Side-chain substitutions in a minibinder against a HEPN domain-containing protein

The surface covered by the binder was a largely helical face of a HEPN domain-containing protein from Alteromonadales, where aliphatic and aromatic side chains lay among charged ones. Against it the binder, a 71-residue miniprotein, laid two helices. All structures and binding effects described here were computed, and none was measured.

Target sequence: MQRIPDIRIWRTANEYQESSVILLEAGKGWSASILAALAIEIYLKSFLSTEVKIELDEDIYQSFKKTKRGHSLTELFYRIPKKYQDELVSGYEKTVCERTLIQRLERYNNLFFDARYIHEQNPTVYVDNLIVRLAEDIRNVVANISTQ

Starting binder sequence: SPMSPRELLERLLRKADEADAAALRRIAASGDREEAEEDEEIREALRRIKAILRFLIALEEREEEERRRRQ

A script chose the substitutions and made each variant from the running best, initially the starting design.

The first variant changed binder Glu60 to Arg. On the second helix, the glutamate had rested against target Lys28 and formed a salt bridge with it. The change greatly decreased the predicted affinity. No reliable bound arrangement emerged, plausibly because an attraction to the lysine had become a repulsion.

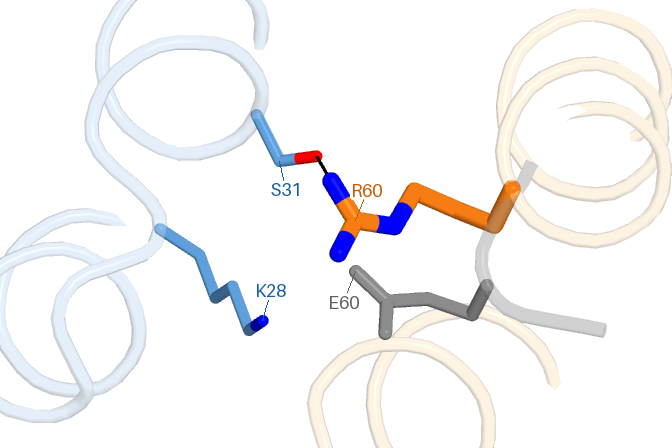
Binder Glu60 to Arg, with the old side chain gray, the new one orange, and target Lys28 and Ser31 blue. These views use one predicted model apiece and draw its polar contacts as dashes; some don't hold up in repeat predictions, and the text doesn't count them.

Binder Ala19 to Asp, Ile42 to Trp and Ala45 to Thr came together. The first two positions had lacked steady contacts, and Ala45 had grazed target Asp57. The resulting binder was predicted to grip more firmly and became the running best. Its Trp42 lay against target Ile9, Thr12 and Ile42, its Thr45 hydrogen-bonded to target Lys45, and its Asp19 brushed target Thr12. The binder also shifted, bringing its Ile49 onto target Ile42 and its Ile52 onto target Leu38, while its Glu41 left target Lys53, Ile54 and Asp57. Burial of the large indole ring may have helped, although no substitution was tested alone.

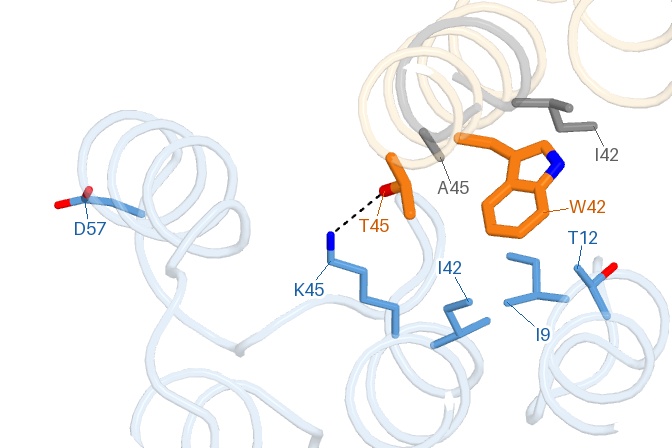
Binder Ile42 to Trp and Ala45 to Thr, with target Ile9, Thr12, Ile42, Lys45 and Asp57.

The next variant combined binder Leu9 to Met, Leu12 to Tyr and Arg26 to Trp. The leucines had touched target Leu35 and Tyr16, respectively, and the arginine had sat near target Arg8. Predicted binding was far weaker than that of the running best, and the binder could not be placed with confidence. Larger side chains may have crowded the interface along the first helix.

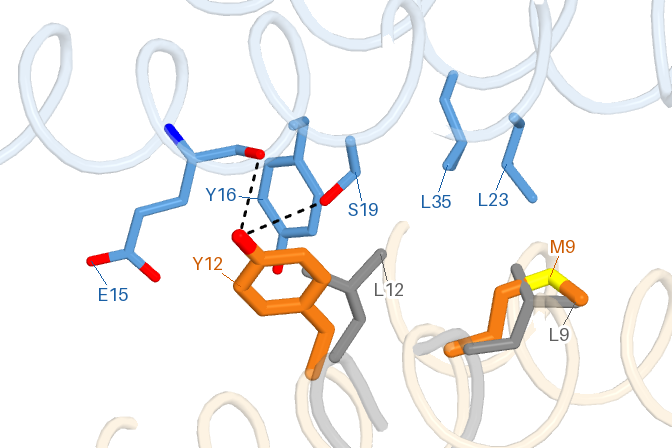
Binder Leu12 to Tyr and Leu9 to Met, with target Glu15, Tyr16, Ser19, Leu23 and Leu35.

Binder Glu63 to Ile replaced a second salt bridge to target Lys28. This change decreased the computed affinity. The isoleucine only skimmed the lysine, although binder Arg26 and Leu56 gained contact with target Arg8 and Trp30, respectively. A beta-branched side chain may have suited this helical site poorly, but the contacts did not settle the cause.

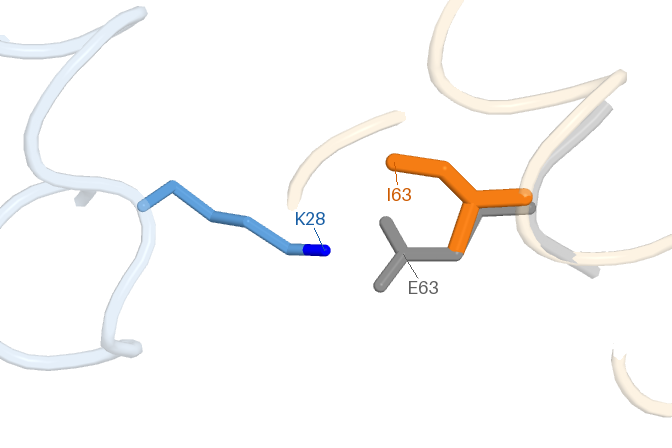
Binder Glu63 to Ile, beside target Lys28.

Binder Leu8 to Gly removed a side chain that had nestled among target Ser19, Ile22 and Leu23. It yielded a binder expected to hold the target far less firmly. Glycine made no lasting contact, and a new salt bridge from binder Arg11 to target Glu15 did not compensate. Lost hydrophobic packing and the low helix propensity of glycine probably both contributed.

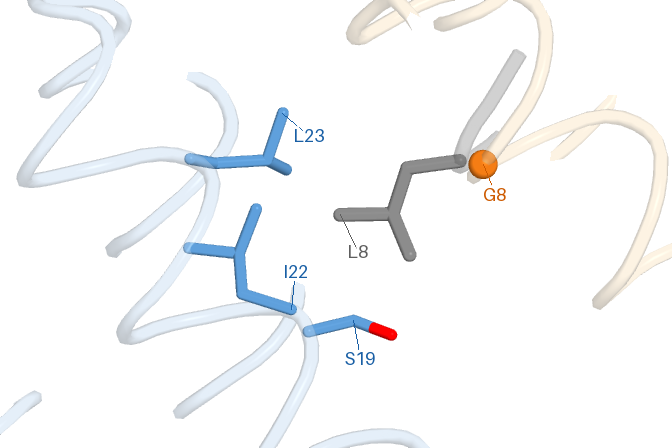
Binder Leu8 to Gly, with target Ser19, Ile22 and Leu23.

One turn along the binder helix, Leu12 to Ala shortened the residue lying against target Tyr16. Modelled binding was much weaker than that of the running best. Alanine still reached the tyrosine, and binder Arg11 again paired with target Glu15. A methyl group presumably buried too little surface, so that the contact survived while much of its value was lost.

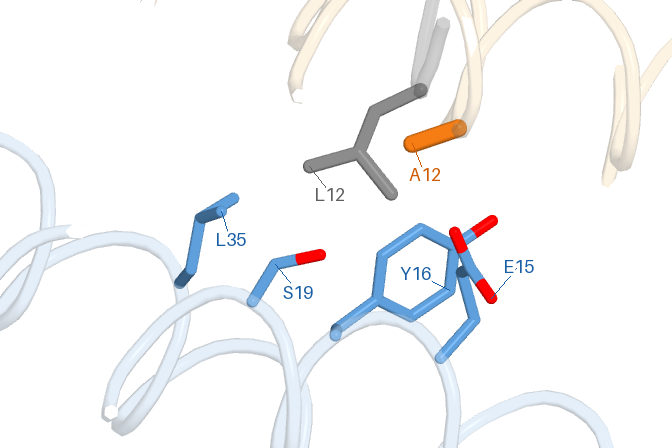
Binder Leu12 to Ala, with target Glu15, Tyr16, Ser19 and Leu35.

Binder Glu63 to Tyr put an aromatic ring in place of a carboxylate paired with target Lys28. The predicted affinity was essentially unaltered, and the glutamate was retained. Tyrosine scarcely met the lysine, while binder Ile49 gained contact with target Leu38. This salt bridge therefore seemed dispensable, and its loss alone was unlikely to explain the earlier isoleucine result.

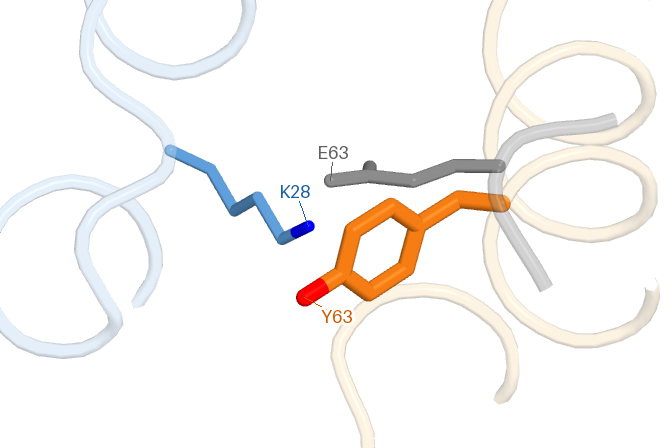
Binder Glu63 to Tyr, beside target Lys28.

Binder Leu8 to Met, Ala16 to Val and Glu38 to Asp were tried together. The leucine had covered target Ser19, Ile22 and Leu23, the alanine had grazed target Tyr16, and the glutamate had hydrogen-bonded to target Gln2 and Thr50, including the latter's backbone. This binder was predicted to grip far less firmly. Methionine and valine kept their predecessors' partners, but aspartate retained only hydrogen bonding to Thr50, and binder Leu53 left target Tyr16. The shorter reach of aspartate or a poorer fit of either hydrophobic residue could have been responsible.

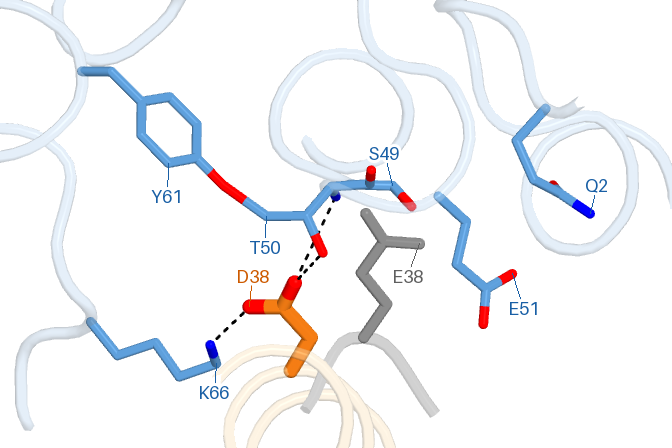
Binder Glu38 to Asp, with nearby target residues including Gln2 and Thr50.

Another variant joined binder Leu12 to Tyr, Glu41 to Leu and Thr45 to Val. The old residues had, in order, leaned on target Tyr16, brushed target Lys65 and hydrogen-bonded to target Lys45. Computed binding was far weaker, with no dependable model of the complex. Both variants carrying Tyr12 had now behaved this way, suggesting limited room there, although valine also lacked the hydrogen-bonding hydroxyl of threonine.

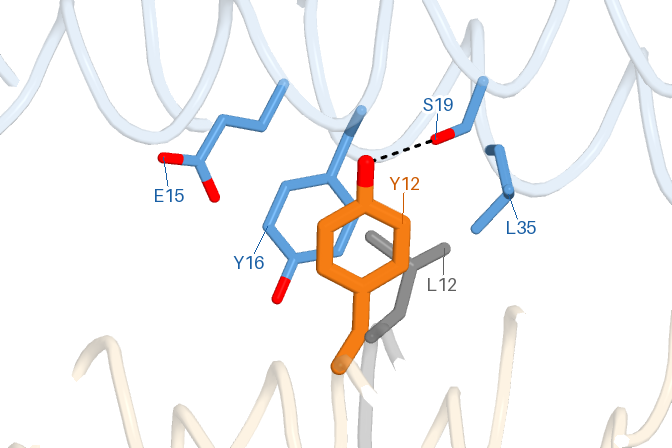
Binder Leu12 to Tyr, with target Glu15, Tyr16, Ser19 and Leu35.

Binder Arg26 to Asn removed a positive charge from the neighbourhood of target Arg8. The change left the predicted affinity about the same and was not kept. Asparagine touched Arg8 only lightly, and binder Leu56 gained contact with target Trp30. The repulsion had perhaps cost little, since flexible arginines can turn toward water.

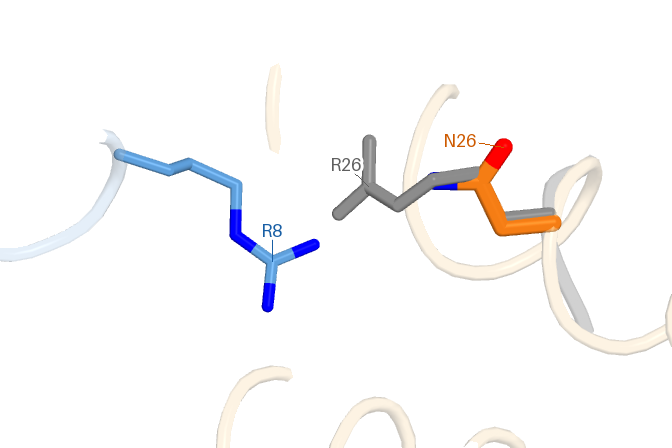
Binder Arg26 to Asn, beside target Arg8.

Binder Leu8 to Ile altered the branching of the side chain facing target Ser19, Ile22 and Leu23. The resulting binder was expected to grip about as firmly, and the leucine stayed. Of those partners isoleucine kept only Ile22, but binder Leu12 gained target Leu35. Similar hydrophobic bulk apparently sufficed despite the different shape.

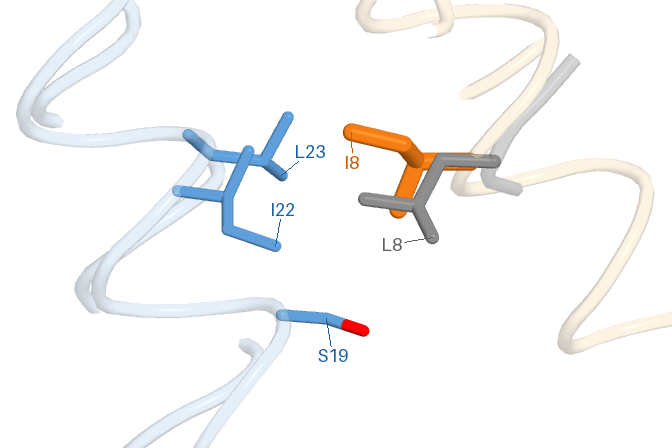
Binder Leu8 to Ile, with target Ser19, Ile22 and Leu23.

Binder Arg26 to Tyr, Leu53 to Ser and Glu60 to Tyr replaced a neighbour of target Arg8, a contact with target Tyr16 and a salt bridge to target Lys28. Predicted binding was much weaker than that of the running best. Tyr26 and Ser53 found no steady partners, and binder Phe55 traded target Ile118 for Arg116. Tyr60 lay against target Lys28 and Ser31, hydrogen-bonding to the serine. These additions probably failed to repay the lost ion pair and leucine packing.

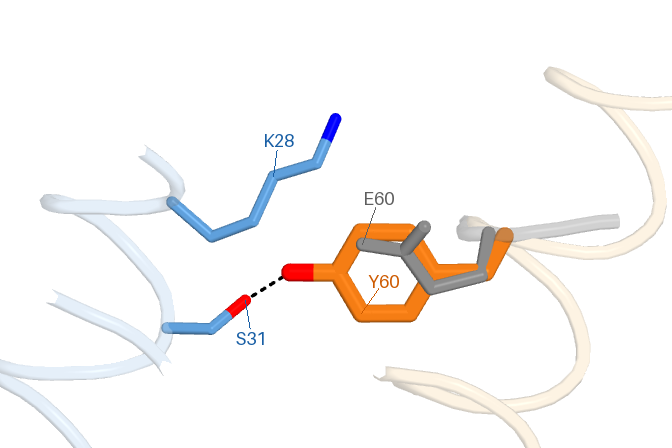
Binder Glu60 to Tyr, with target Lys28 and Ser31.

Binder Leu9 to Asp changed a residue that had rested on target Leu35. It sharply decreased the modelled affinity. Aspartate made only glancing contact with target Leu23 and Leu35. Among other rearrangements, binder Glu60 lost target Lys28 and binder Phe55 lost target Ile118. A carboxylate is costly to strip of water, and placing one beside leucines likely unsettled the wider interface.

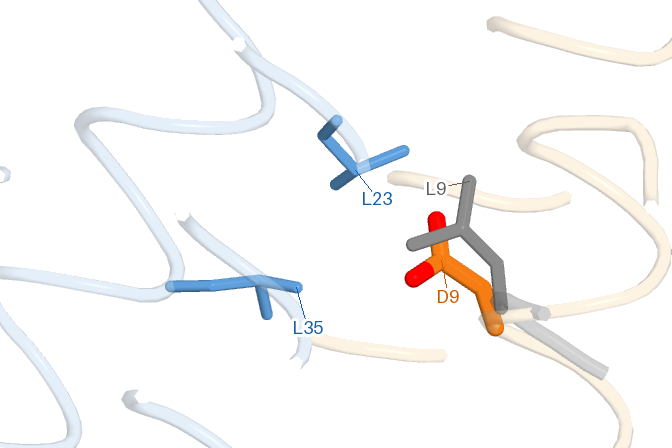
Binder Leu9 to Asp, with target Leu23 and Leu35.

Binder Asp19 to Glu lengthened a side chain that had just reached target Thr12. It gave a binder predicted to hold on about as firmly, and was not adopted. Glutamate packed against the threonine and hydrogen-bonded to it, while binder Leu53 lost target Tyr16. The changes may have cancelled, or the new bond may merely have replaced one to water.

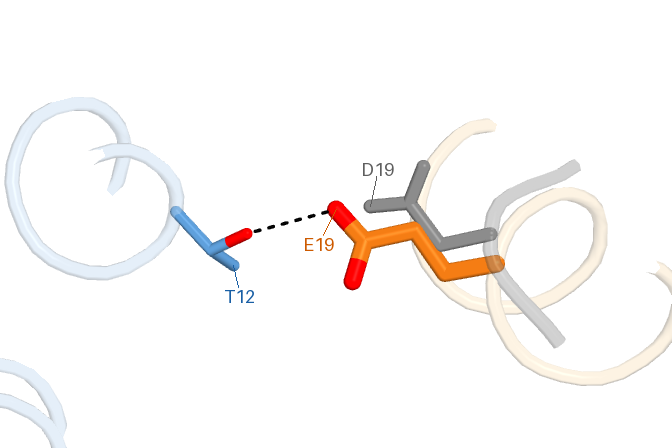
Binder Asp19 to Glu, beside target Thr12.

Binder Leu8 to Gln, Leu12 to Phe and Glu60 to Gln altered the residues that had met the patch around target Ile22, the ring of target Tyr16 and the charge of target Lys28. Computed binding was far weaker, and no trustworthy placement was found. Added polarity, added bulk and a lost charge were all plausible causes, but they could not be separated.

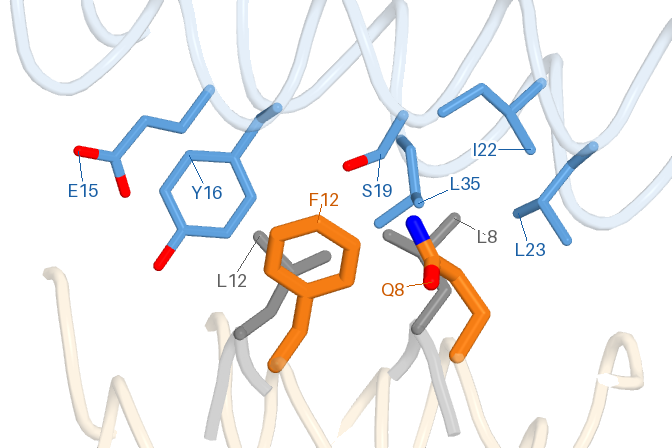
Binder Leu12 to Phe and Leu8 to Gln, with target residues including Tyr16, Ile22, Leu23 and Leu35.

Binder Asp39 to Leu, Leu59 to Arg and Glu63 to Arg followed. The acids had formed salt bridges with target Arg8 and Lys28, respectively, and the leucine had skimmed target Trp30. Together the changes hardly altered the predicted affinity, and none was carried forward. Leu39 and Arg63 had no steady partners, whereas Arg59 and binder Leu56 lay against target Trp30. That packing may have offset the losses, or both bridges may have contributed little.

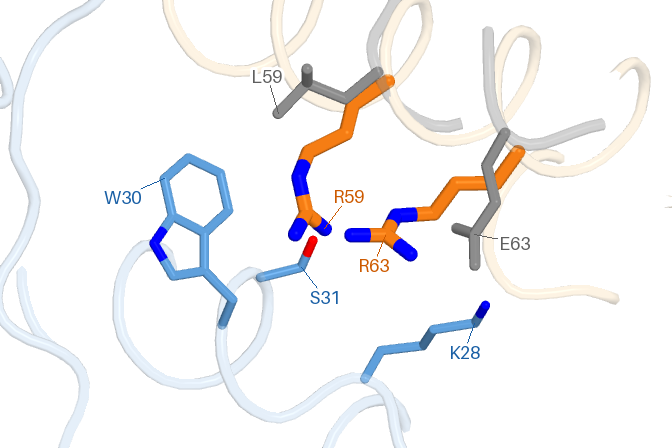
Binder Leu59 to Arg and Glu63 to Arg, with target Lys28, Trp30 and Ser31.

Binder Glu38 to Tyr replaced the residue hydrogen-bonded to target Gln2 and Thr50. It yielded a binder predicted to grip more firmly, which became the running best. Tyrosine packed against target Ile9 and Thr50 and hydrogen-bonded to target Asp6, while binder Ile49 and Leu56 gained target Leu38 and Trp30, respectively. It probably suited this mixed surface by offering a ring to bury and a polar tip with long reach.

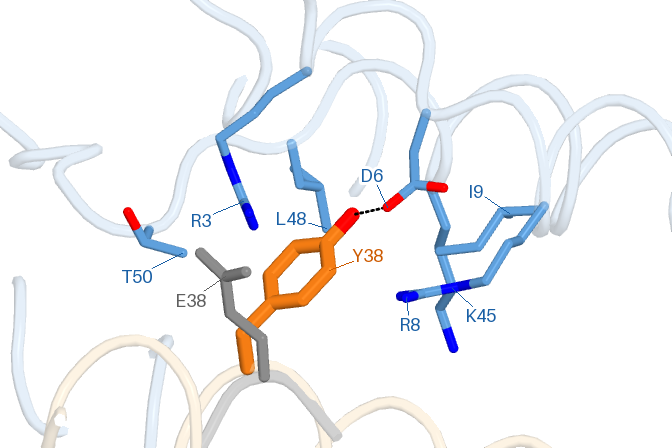
Binder Glu38 to Tyr, with target residues including Asp6, Ile9 and Thr50.

Binder Glu41 to Asp, Phe55 to Tyr and Leu56 to Ser were then combined. The glutamate had lacked a steady partner, the phenylalanine had touched target Trp30, Ile118 and His119, and the leucine had touched target Trp30 and Ile34. Modelled binding was weaker than that of the new running best. Asp41 remained unengaged, Tyr55 lost Ile118, and Ser56 only grazed target Trp30 and Ser31. Binder Leu9, Ile52 and Leu53 also lost contacts, suggesting that added polarity had loosened the hydrophobic cluster.

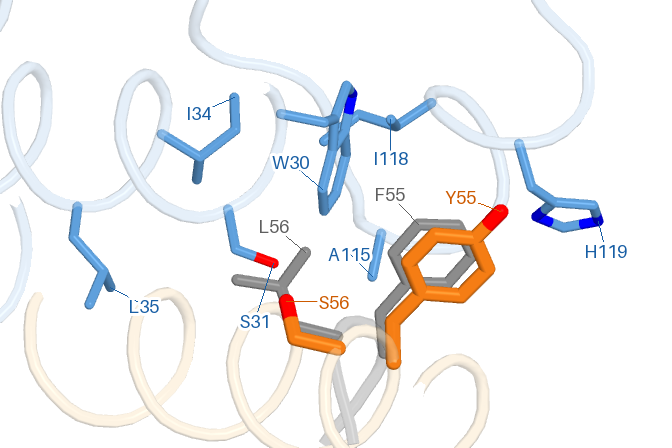
Binder Phe55 to Tyr and Leu56 to Ser, with target residues including Trp30, Ser31, Ile34, Ile118 and His119.

Binder Ala58 to Glu added a charge at a position with no persistent target contact. The change did not appreciably alter the expected affinity, and the alanine stayed. Glutamate likewise found no partner, presumably because it faced solvent.

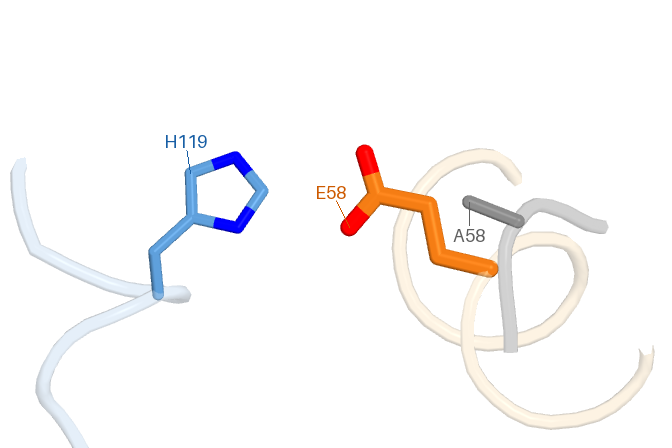
Binder Ala58 to Glu, with target His119.

The best design overall carried Ala19 to Asp, Glu38 to Tyr, Ile42 to Trp and Ala45 to Thr. It was predicted to bind better than the starting design, and its interface was modelled with confidence.

Final binder sequence: SPMSPRELLERLLRKADEDDAAALRRIAASGDREEAEYDEEWRETLRRIKAILRFLIALEEREEEERRRRQ

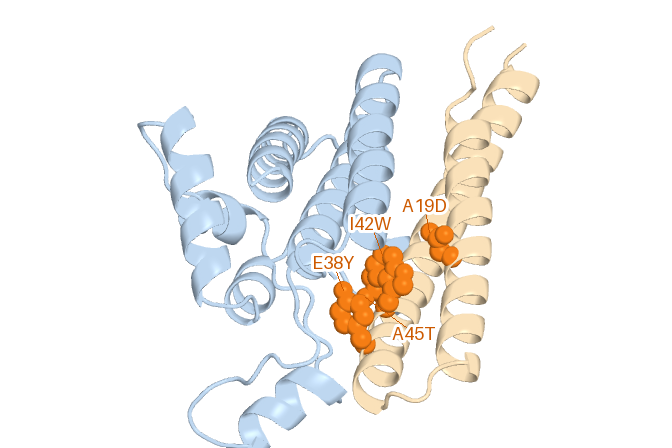
The final complex, with the target pale blue, the binder pale orange, and side chains that differ from the start as orange spheres.

Taken together, the predictions favored an aliphatic first helix, with binder Leu8, Leu9 and Leu12 covering target Tyr16, Ile22, Leu23 and Leu35. Isoleucine was tolerated at position 8, but glycine there, aspartate at 9 and alanine at 12 were each very costly, as was every combination with an aromatic residue at 12. On the second helix, the favored design kept binder Ile49, Ile52, Leu53, Phe55 and Leu56 hydrophobic against the surface around target Tyr16, Trp30, Leu38 and Ile118, and combinations that made this stretch more polar fared worse.

Around that core, the predictions favored tyrosine at binder position 38, reaching target Asp6 and Ile9, and the jointly introduced Asp19, Trp42 and Thr45, which supplied a large ring near target Ile9 and a hydroxyl for target Lys45. Binder positions 26 and 58 appeared permissive, and position 63 accepted tyrosine though not isoleucine. At binder position 60, the predictions favored keeping a glutamate paired with target Lys28 and avoiding a positive charge.